Scientist: A tyrosine on a loop stands out at this site on YaaA, the bacterial peroxide stress protein. The target's sequence is MKKLLILSCGRRKRPNKGIIRAIDRYDGGWHRVVRKRVFSDDRIDDVDVVILSGRYGLISADYLIPYYEEQEPHRRLREKREEIHRSLRKLIETENYGEIYLLMGSEFKGVVDGAIPKSVDVVFCNGGYGEKMSHFIEWLHR

The starting minibinder, our first template, is MKYTKEEIEEAYQIALEVAKKNNKLSKKEIRSLKIMFIILSGNDGEDAEIIIEDQLKAIREMAQ

Co-folded model of the target and the binder:
């Protein structure tokens, strides 16, 4: 069964010149965890990773993006909500995901509210960092 | 400028064929190209042209 991981962007970015993968460009705590636990672990091969970007909308984690600065990423995401909904609906309809994990702060959940069909199991942990980490790692290995 | 769905799909198929001939892309990278195509086919924002051009440039560089 194919799984989808949706990750929010972050303000902290690696300063690498040129274009690099979005998952490498964003450098928040969860981006580091996803790089280690998903991209560096060949055993994890049933998870697609996408990122909510205030500048680019919904993008795959492998999208090549330049360094840029964004002071209000949540507002930019809200402005792109309709575009993000269209992209996400298209992705879900095409790939028929059974589960979608939301790895983001509760403030970003509103960006995707209404875009995911009720038939899809949406997984989100409301706990603190340690609880979120354990919950995510367990989900990856289901 | 706005790419049609057919143009994006054609670009994806060309990139996939080049990658297969040169054996330059992993299975995960091929999967990511598919995800990129699906997302772009639902996207009509003004930045889509820039994203497509940058990704095609990166694919050409990998395929050389």
């Amino acid at each position: 069964m194919k799984k989808l991981l949706i990750l929010s962007c972050g303000r902290r970015k690696r300063p690498n010149k040129g274009i690099i993968r979005a998952i490498d460009r964003y450098d928040g705590g969860w981006h580091r965890v996803v790089r280690k636990r998903v991209f560096s672990d060949d055993r994890i091969d049933d998870v697609d990773v996408v990122i909510l970007s205030g500048r680019y909308g919904l993008i795959s984690a492998d999208y090549l993006i330049p360094y840029y600065e964004e002071q209000e990423p949540h507002r930019r995401l809200r402005e792109k909500r309709e575009e993000i909904h269209r992209s996400l609906r298209k992705l879900i309809e095409t790939e028929n995901y059974g589960e979608i994990y939301l790895l983001m702060g509760s403030e970003f959940k509103g960006v995707v509210d209404g875009a995911i069909p009720k038939s899809v199991d949406v997984v989100f942990c409301n706990g603190g960092y340690g609880e979120k980490m354990s919950h995510f790692i367990e989900w990856l290995h289901r | 400028m706005k790419y049609t769905k057919e143009e994006i799909e054609e670009a994806y198929q060309i990139a996939l064929e080049v990658a297969k001939k040169n054996n330059k892309l992993s299975k995960k990278e091929i999967r990511s190209l598919k995800i990129m195509f699906i997302i772009l086919s639902g996207n009509d924002g003004e930045d889509a042209e820039i994203i497509i051009e940058d990704q095609l440039k990166a694919i050409r560089e990998m395929a050389q």

How do they meet?

Colleague: That tyrosine, the target's Tyr63, touches the binder's second and third helices. The second helix also lies across the target's Leu58, Ile59 and Leu91, with charged residues around the edges. All the structures and outcomes here are computed predictions, untested by experiment.

Scientist: The first candidate changes binder Ser32 to Tyr and Ile39 to Tyr. The serine hydrogen-bonds to target Asp62, and the isoleucine rests against target Leu58 and Ile59. Is this predicted to be a stronger binder?

Colleague: No, weaker, so the template stays. Its placement is uncertain, but two bulky rings may crowd a close-fitting surface.

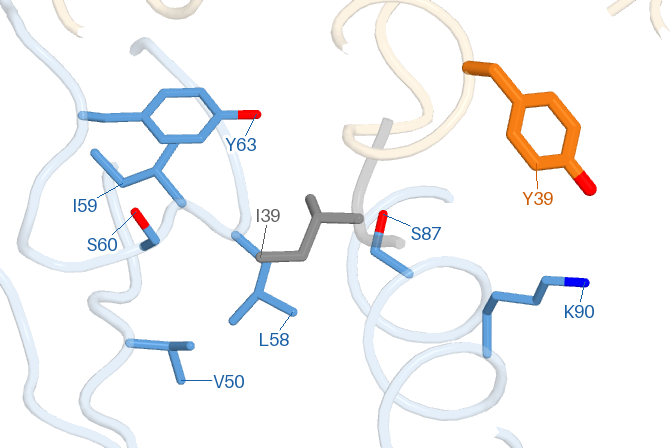
Ile39 to Tyr, overlaid on the template's pose near target Leu58 and Ile59, with the old side chain gray, the new one orange and target residues blue. Each close-up shows one of several predicted models, with close polar atoms joined by dashes; a bond that most other predictions lack is treated as absent in the text.

Scientist: What's your verdict on binder Arg31 to Lys with Lys34 to Glu: help, hindrance or neither? Both original residues form salt bridges with target Glu95, and the arginine also pairs with Asp48, near the target's Lys2.

Colleague: A predicted hindrance. No reliable pose emerges, though a glutamate facing the target's Glu95 could turn attraction into repulsion.

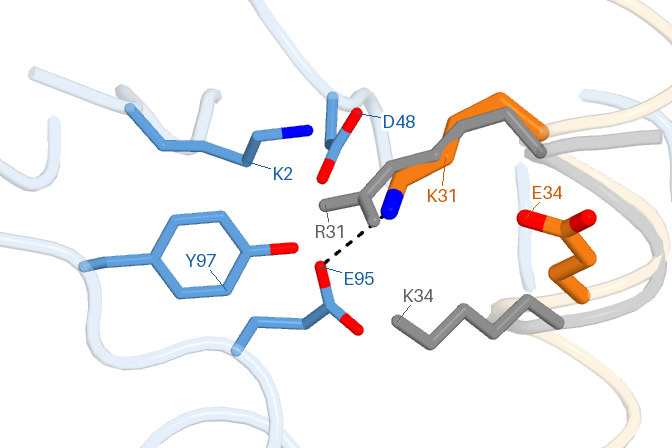
Arg31 to Lys and Lys34 to Glu, near target Asp48 and Glu95.

Scientist: Binder Ala11 makes no lasting target contact, while Ile39 meets target Leu58 and Ile59. True or false: Ala11 to Phe with Ile39 to Leu would cost binding.

Colleague: False; predicted binding is retained, and the template is unchanged. The phenylalanine finds no steady partner. The leucine keeps both contacts and adds target Ser87 and Leu91, while binder Ile35 reaches target Glu95. Those extra contacts bring no clear gain.

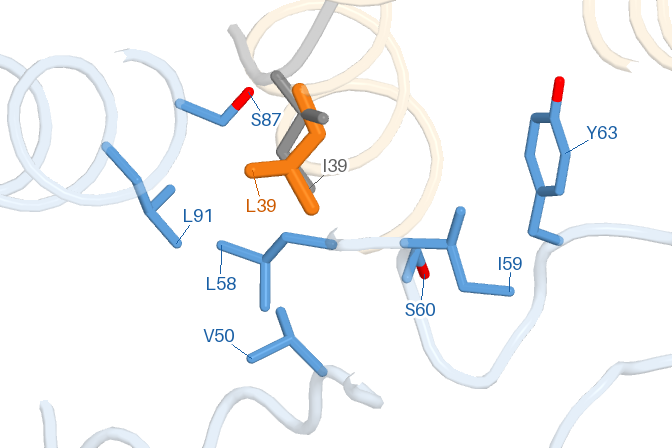
Ile39 to Leu among target Leu58, Ile59, Ser87 and Leu91.

Scientist: Take binder Lys34 to Asp with Ile38 to Gly. The lysine pairs with target Glu95, and the isoleucine nestles against target Lys90, Leu91, Thr94 and Glu95. Is stronger binding expected?

Colleague: No, weaker, with no dependable structure. Glycine removes a well-packed side chain and tends to loosen helices, while aspartate may repel the target's Glu95. Either could be responsible.

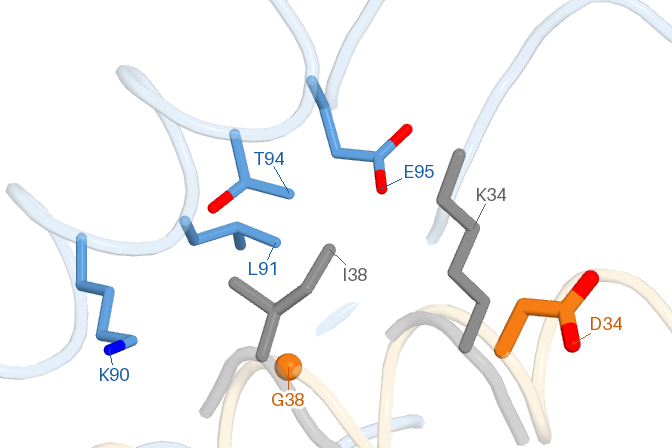
Ile38 to Gly and Lys34 to Asp, facing target Lys90, Leu91, Thr94 and Glu95.

Scientist: How do you rate binder Arg31 to Met with Ile35 to Asn? The arginine bridges target Asp48 and Glu95; the isoleucine lies against target Asp48 and Leu91.

Colleague: A hindrance, by prediction. The new contacts are unresolved, but methionine can't offer the acids a hydrogen bond, and polar asparagine is probably a poor partner for the target's Leu91.

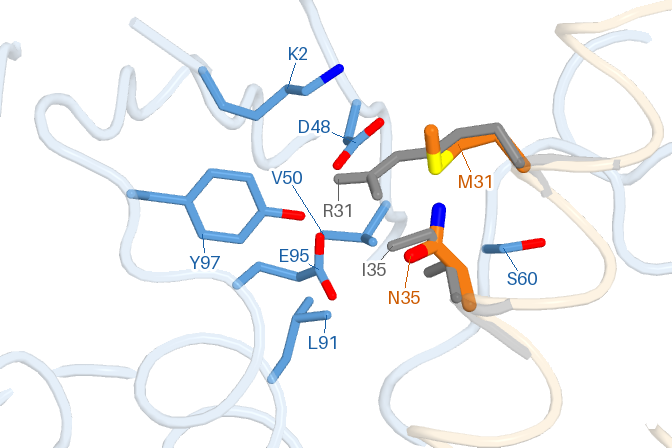
Ile35 to Asn and Arg31 to Met, overlaid on the template's pose near target Asp48, Leu91 and Glu95.

Scientist: Binder Lys28 hydrogen-bonds to the backbone of target Ile44, and binder Ser41 just grazes target Lys90. True or false: Lys28 to Gly with Ser41 to Asn would cost binding.

Colleague: True, the prediction is a loss. The pose is doubtful, though glycine has no side chain to reach that backbone and may also soften the helix.

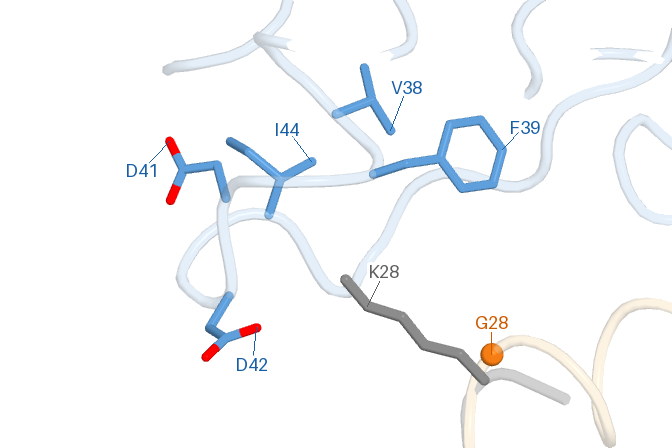
Lys28 to Gly, near target Phe39, Asp41 and Ile44.

Scientist: Would binder Ile35 to Tyr with Asn43 to Ile bind more strongly? Ile35 touches target Asp48 and Leu91, and Asn43, in a binder loop, hydrogen-bonds to target Glu83.

Colleague: No, it's predicted to be weaker, and can't be placed reliably. Tyrosine may be too large there, and an isoleucine side chain can't make the asparagine's hydrogen bond.

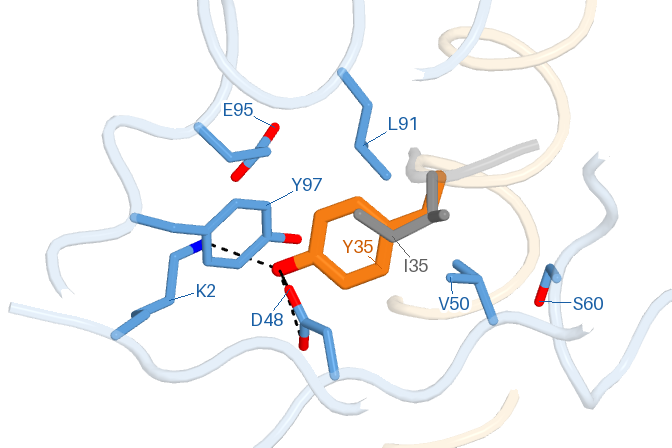
Ile35 to Tyr, near target Asp48 and Leu91.

Scientist: Your verdict on binder Ile38 to Met with Ala58 to Pro? The isoleucine sits against the target helix from Lys90 to Glu95, and the alanine only brushes target Leu64.

Colleague: A computed hindrance, without a trustworthy pose. Proline could disrupt the binder's third helix, so we can't conclude that methionine is the problem.

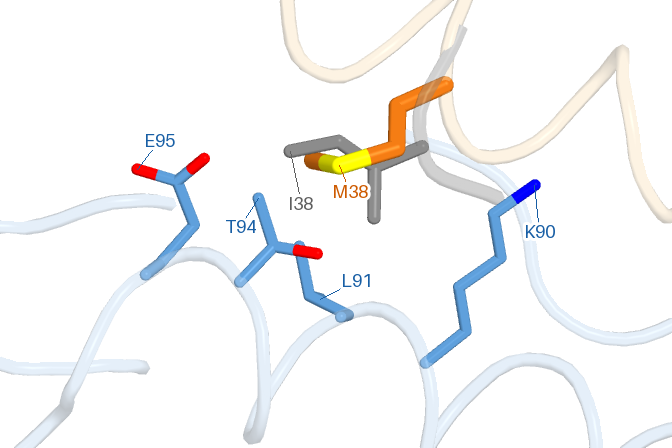
Ile38 to Met, facing target Lys90, Leu91, Thr94 and Glu95.

Scientist: True or false: binder Lys28 to His with Arg31 to Gln would cost binding. The originals engage the target's Ile44 backbone and its Asp48 and Glu95, respectively.

Colleague: False; predicted binding holds about level, though the pose is uncertain and the template stays. Both replacements can donate hydrogen bonds, so perhaps neither position needs a full positive charge.

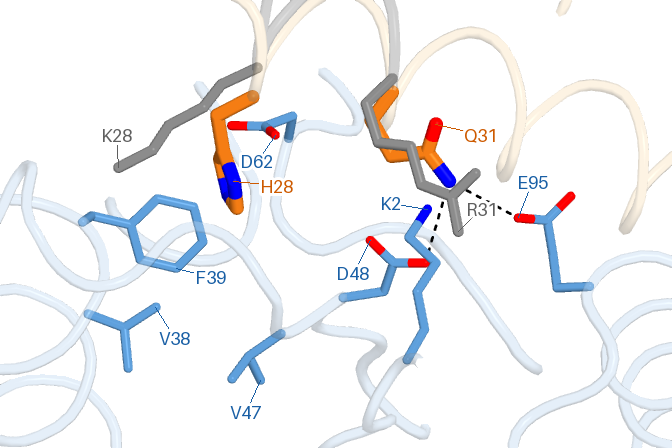
Arg31 to Gln and Lys28 to His, near target Phe39, Asp48 and Glu95.

Scientist: Binder Met36 and Gln55 both touch target Tyr63, and the glutamine also contacts target Leu64 and hydrogen-bonds to its backbone. Does Met36 to Tyr with Gln55 to Leu give a stronger binder?

Colleague: No, a weaker one is predicted, its position unclear. Leucine's side chain can't make that hydrogen bond, and the new ring may crowd the target's tyrosine.

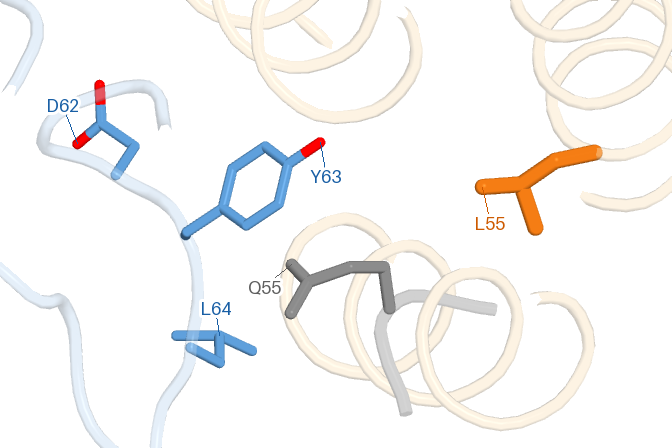
Gln55 to Leu, overlaid on the template's pose beside target Tyr63 and Leu64.

Scientist: Does binder Ile35 to Met with Asp44 to His help or hinder? The isoleucine meets target Asp48 and Leu91; the aspartate hardly reaches target Arg86.

Colleague: Neither, really, in the prediction, so we keep the template. The contacts are uncertain, but a flexible, nonpolar methionine may stand in for isoleucine where asparagine and tyrosine seem not to.

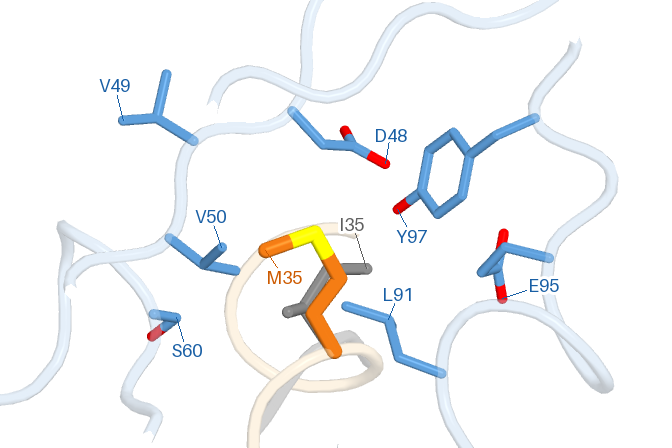
Ile35 to Met, near target Asp48 and Leu91.

Scientist: True or false: binder Arg31 to Lys with Ser41 to Gly would cost binding. The arginine pairs with target Asp48 and Glu95, and the serine skims target Lys90.

Colleague: True, predicted binding falls, with no settled pose. Keeping the charge evidently isn't enough in this pair. Lysine might be repelled by the target's Lys2, or glycine might weaken the helix.

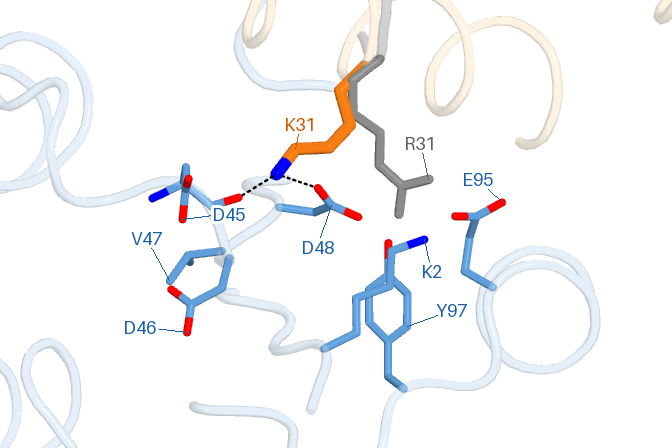
Arg31 to Lys, near target Lys2, Asp48 and Glu95.

Scientist: Is binder Ile35 to Arg with Ile39 to Met stronger? Between them, these isoleucines cover target Asp48, Leu91, Leu58 and Ile59.

Colleague: No, it's computed to be weaker. The arrangement is unresolved, but burying arginine against the target's Leu91 could be costly despite the nearby acids. Methionine's own effect can't be separated.

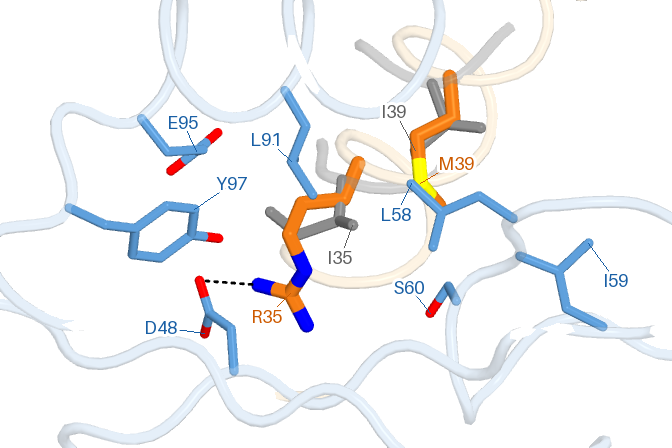
Ile39 to Met and Ile35 to Arg, near target Asp48, Leu58, Ile59 and Leu91.

Scientist: What about binder Arg31 to Ala with Ile39 to Asp: help or hindrance? The arginine serves target Asp48 and Glu95, and the isoleucine target Leu58 and Ile59.

Colleague: A predicted hindrance, with no convincing placement. Alanine leaves the acids without a polar partner, and aspartate probably pays for bringing a charge onto a greasy patch.

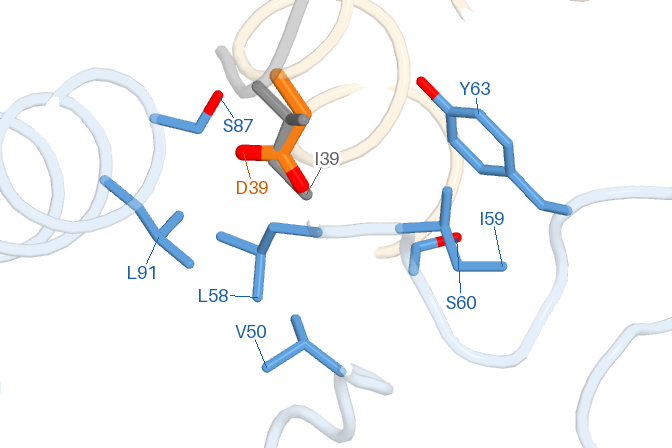
Ile39 to Asp, overlaid on the template's pose near target Leu58 and Ile59.

Scientist: Binder Lys28 bonds to the target's Ile44 backbone, and binder Leu40 leans on target Tyr63. True or false: Lys28 to Glu with Leu40 to Asp would cost binding.

Colleague: True, a loss is expected, though the geometry is unclear. Glutamate would approach an acidic target loop containing Asp41 and Asp42, and aspartate gives up a nonpolar contact with the ring.

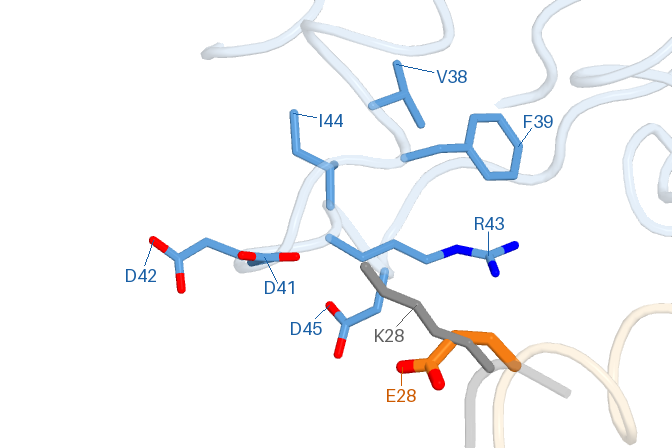
Lys28 to Glu, near target Asp41, Asp42 and Ile44.

Scientist: In the binder's third helix, Ala58 brushes target Leu64, while Ile59 has no steady contact. Is Ala58 to Gly with Ile59 to Leu a stronger binder?

Colleague: Yes, predicted stronger, and it becomes the template. The glycine lightly touches target Ile19 and Leu64, the leucine grazes Leu64, and binder Met62 now settles against it too. The helix may sit closer to that loop, but neither substitution can take sole credit.

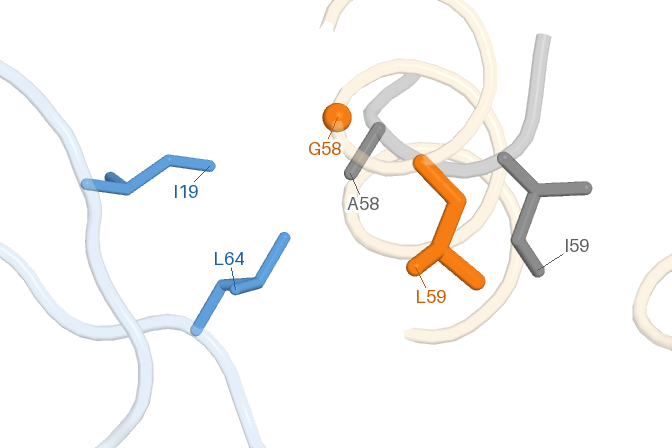
Ala58 to Gly and Ile59 to Leu, beside target Ile19 and Leu64.

Scientist: On that template, what's your verdict on binder Leu33 to Ile with Ile39 to Leu? Leu33 has no lasting target partner, and Ile39 meets target Leu58 and Ile59.

Colleague: A predicted help, and both carry forward. Ile33 still makes no steady contact. Leu39 adds target Ser87 and Leu91, with a hydrogen bond from its backbone to Ser87. Binder Tyr3 gains a hydrogen bond to target Lys90, and binder Asn43 one to the target's Glu83 backbone, while binder Arg31 loosens against target Asp48. Leucine may fill the patch better, but it gave no gain alongside Ala11 to Phe, so context seems to matter.

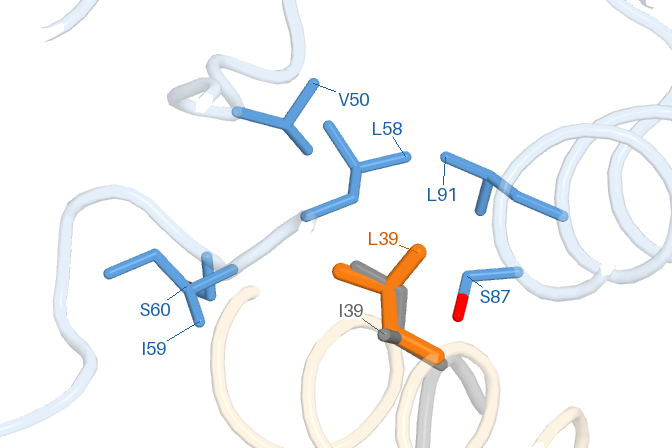
Ile39 to Leu among target Leu58, Ile59, Ser60, Ser87 and Leu91.

Scientist: Binder Glu29 forms a salt bridge with target Arg21. Binder Arg31 still pairs with target Asp48 and Glu95, while pressing against the target's like-charged Lys2. True or false: Glu29 to Asp with Arg31 to Asn would cost binding.

Colleague: False; predicted binding improves greatly, and both are kept. Asp29 holds the bridge to target Arg21, though it now touches the like-charged target Asp62. Asn31 trades its salt bridges for a hydrogen bond to target Asp48. Binder Lys28 gains target Phe39 and the Asp41 backbone, and binder Ser32 bonds to target Ser60, while the recently gained Tyr3 and Asn43 bonds disappear. Shorter side chains may let the helix seat closer, with less repulsion from the target's Lys2, though the two effects aren't separable.

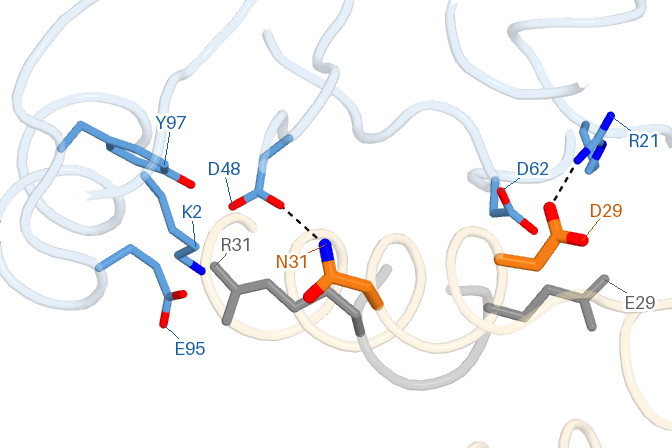
Arg31 to Asn and Glu29 to Asp, near target Lys2, Arg21, Asp48 and Asp62.

Scientist: Which design is best overall?

Colleague: That last candidate, predicted to bind far better than the start, with a confidently modelled interface. It carries Glu29 to Asp, Arg31 to Asn, Leu33 to Ile, Ile39 to Leu, Ala58 to Gly and Ile59 to Leu. Its sequence is MKYTKEEIEEAYQIALEVAKKNNKLSKKDINSIKIMFILLSGNDGEDAEIIIEDQLKGLREMAQ

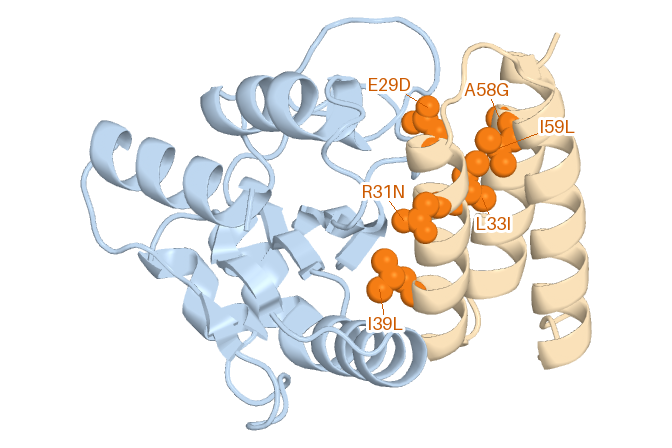
The whole final complex, with the target pale blue, the binder pale orange and side chains that differ from the start as orange spheres.

Scientist: So what does this target want from a binder?

Colleague: The predictions favor a nonpolar, aliphatic core on the binder's second helix: Ile35, Ile38 and Leu39 around target Leu91, with Leu39 also reaching Leu58 and Ile59. Binder Met36, Ile51 and Gln55 meet target Tyr63, while Gln55, Leu59 and Met62 gather around target Leu64.

At the rim, they favor polar partners: binder Lys28 for the target's Asp41 and Ile44 backbone, Asp29 for target Arg21, a neutral Asn31 for target Asp48, a small Ser32 for target Ser60 and Asp62, Lys34 for target Glu95, and Asn43 for target Glu83 and Arg86.

They argue against charges or bulky rings at binder positions 35 and 39, acids at 28, 34 and 40, glycine in the second helix and proline in the third. Since every candidate pairs two substitutions, these remain inferences about individual positions.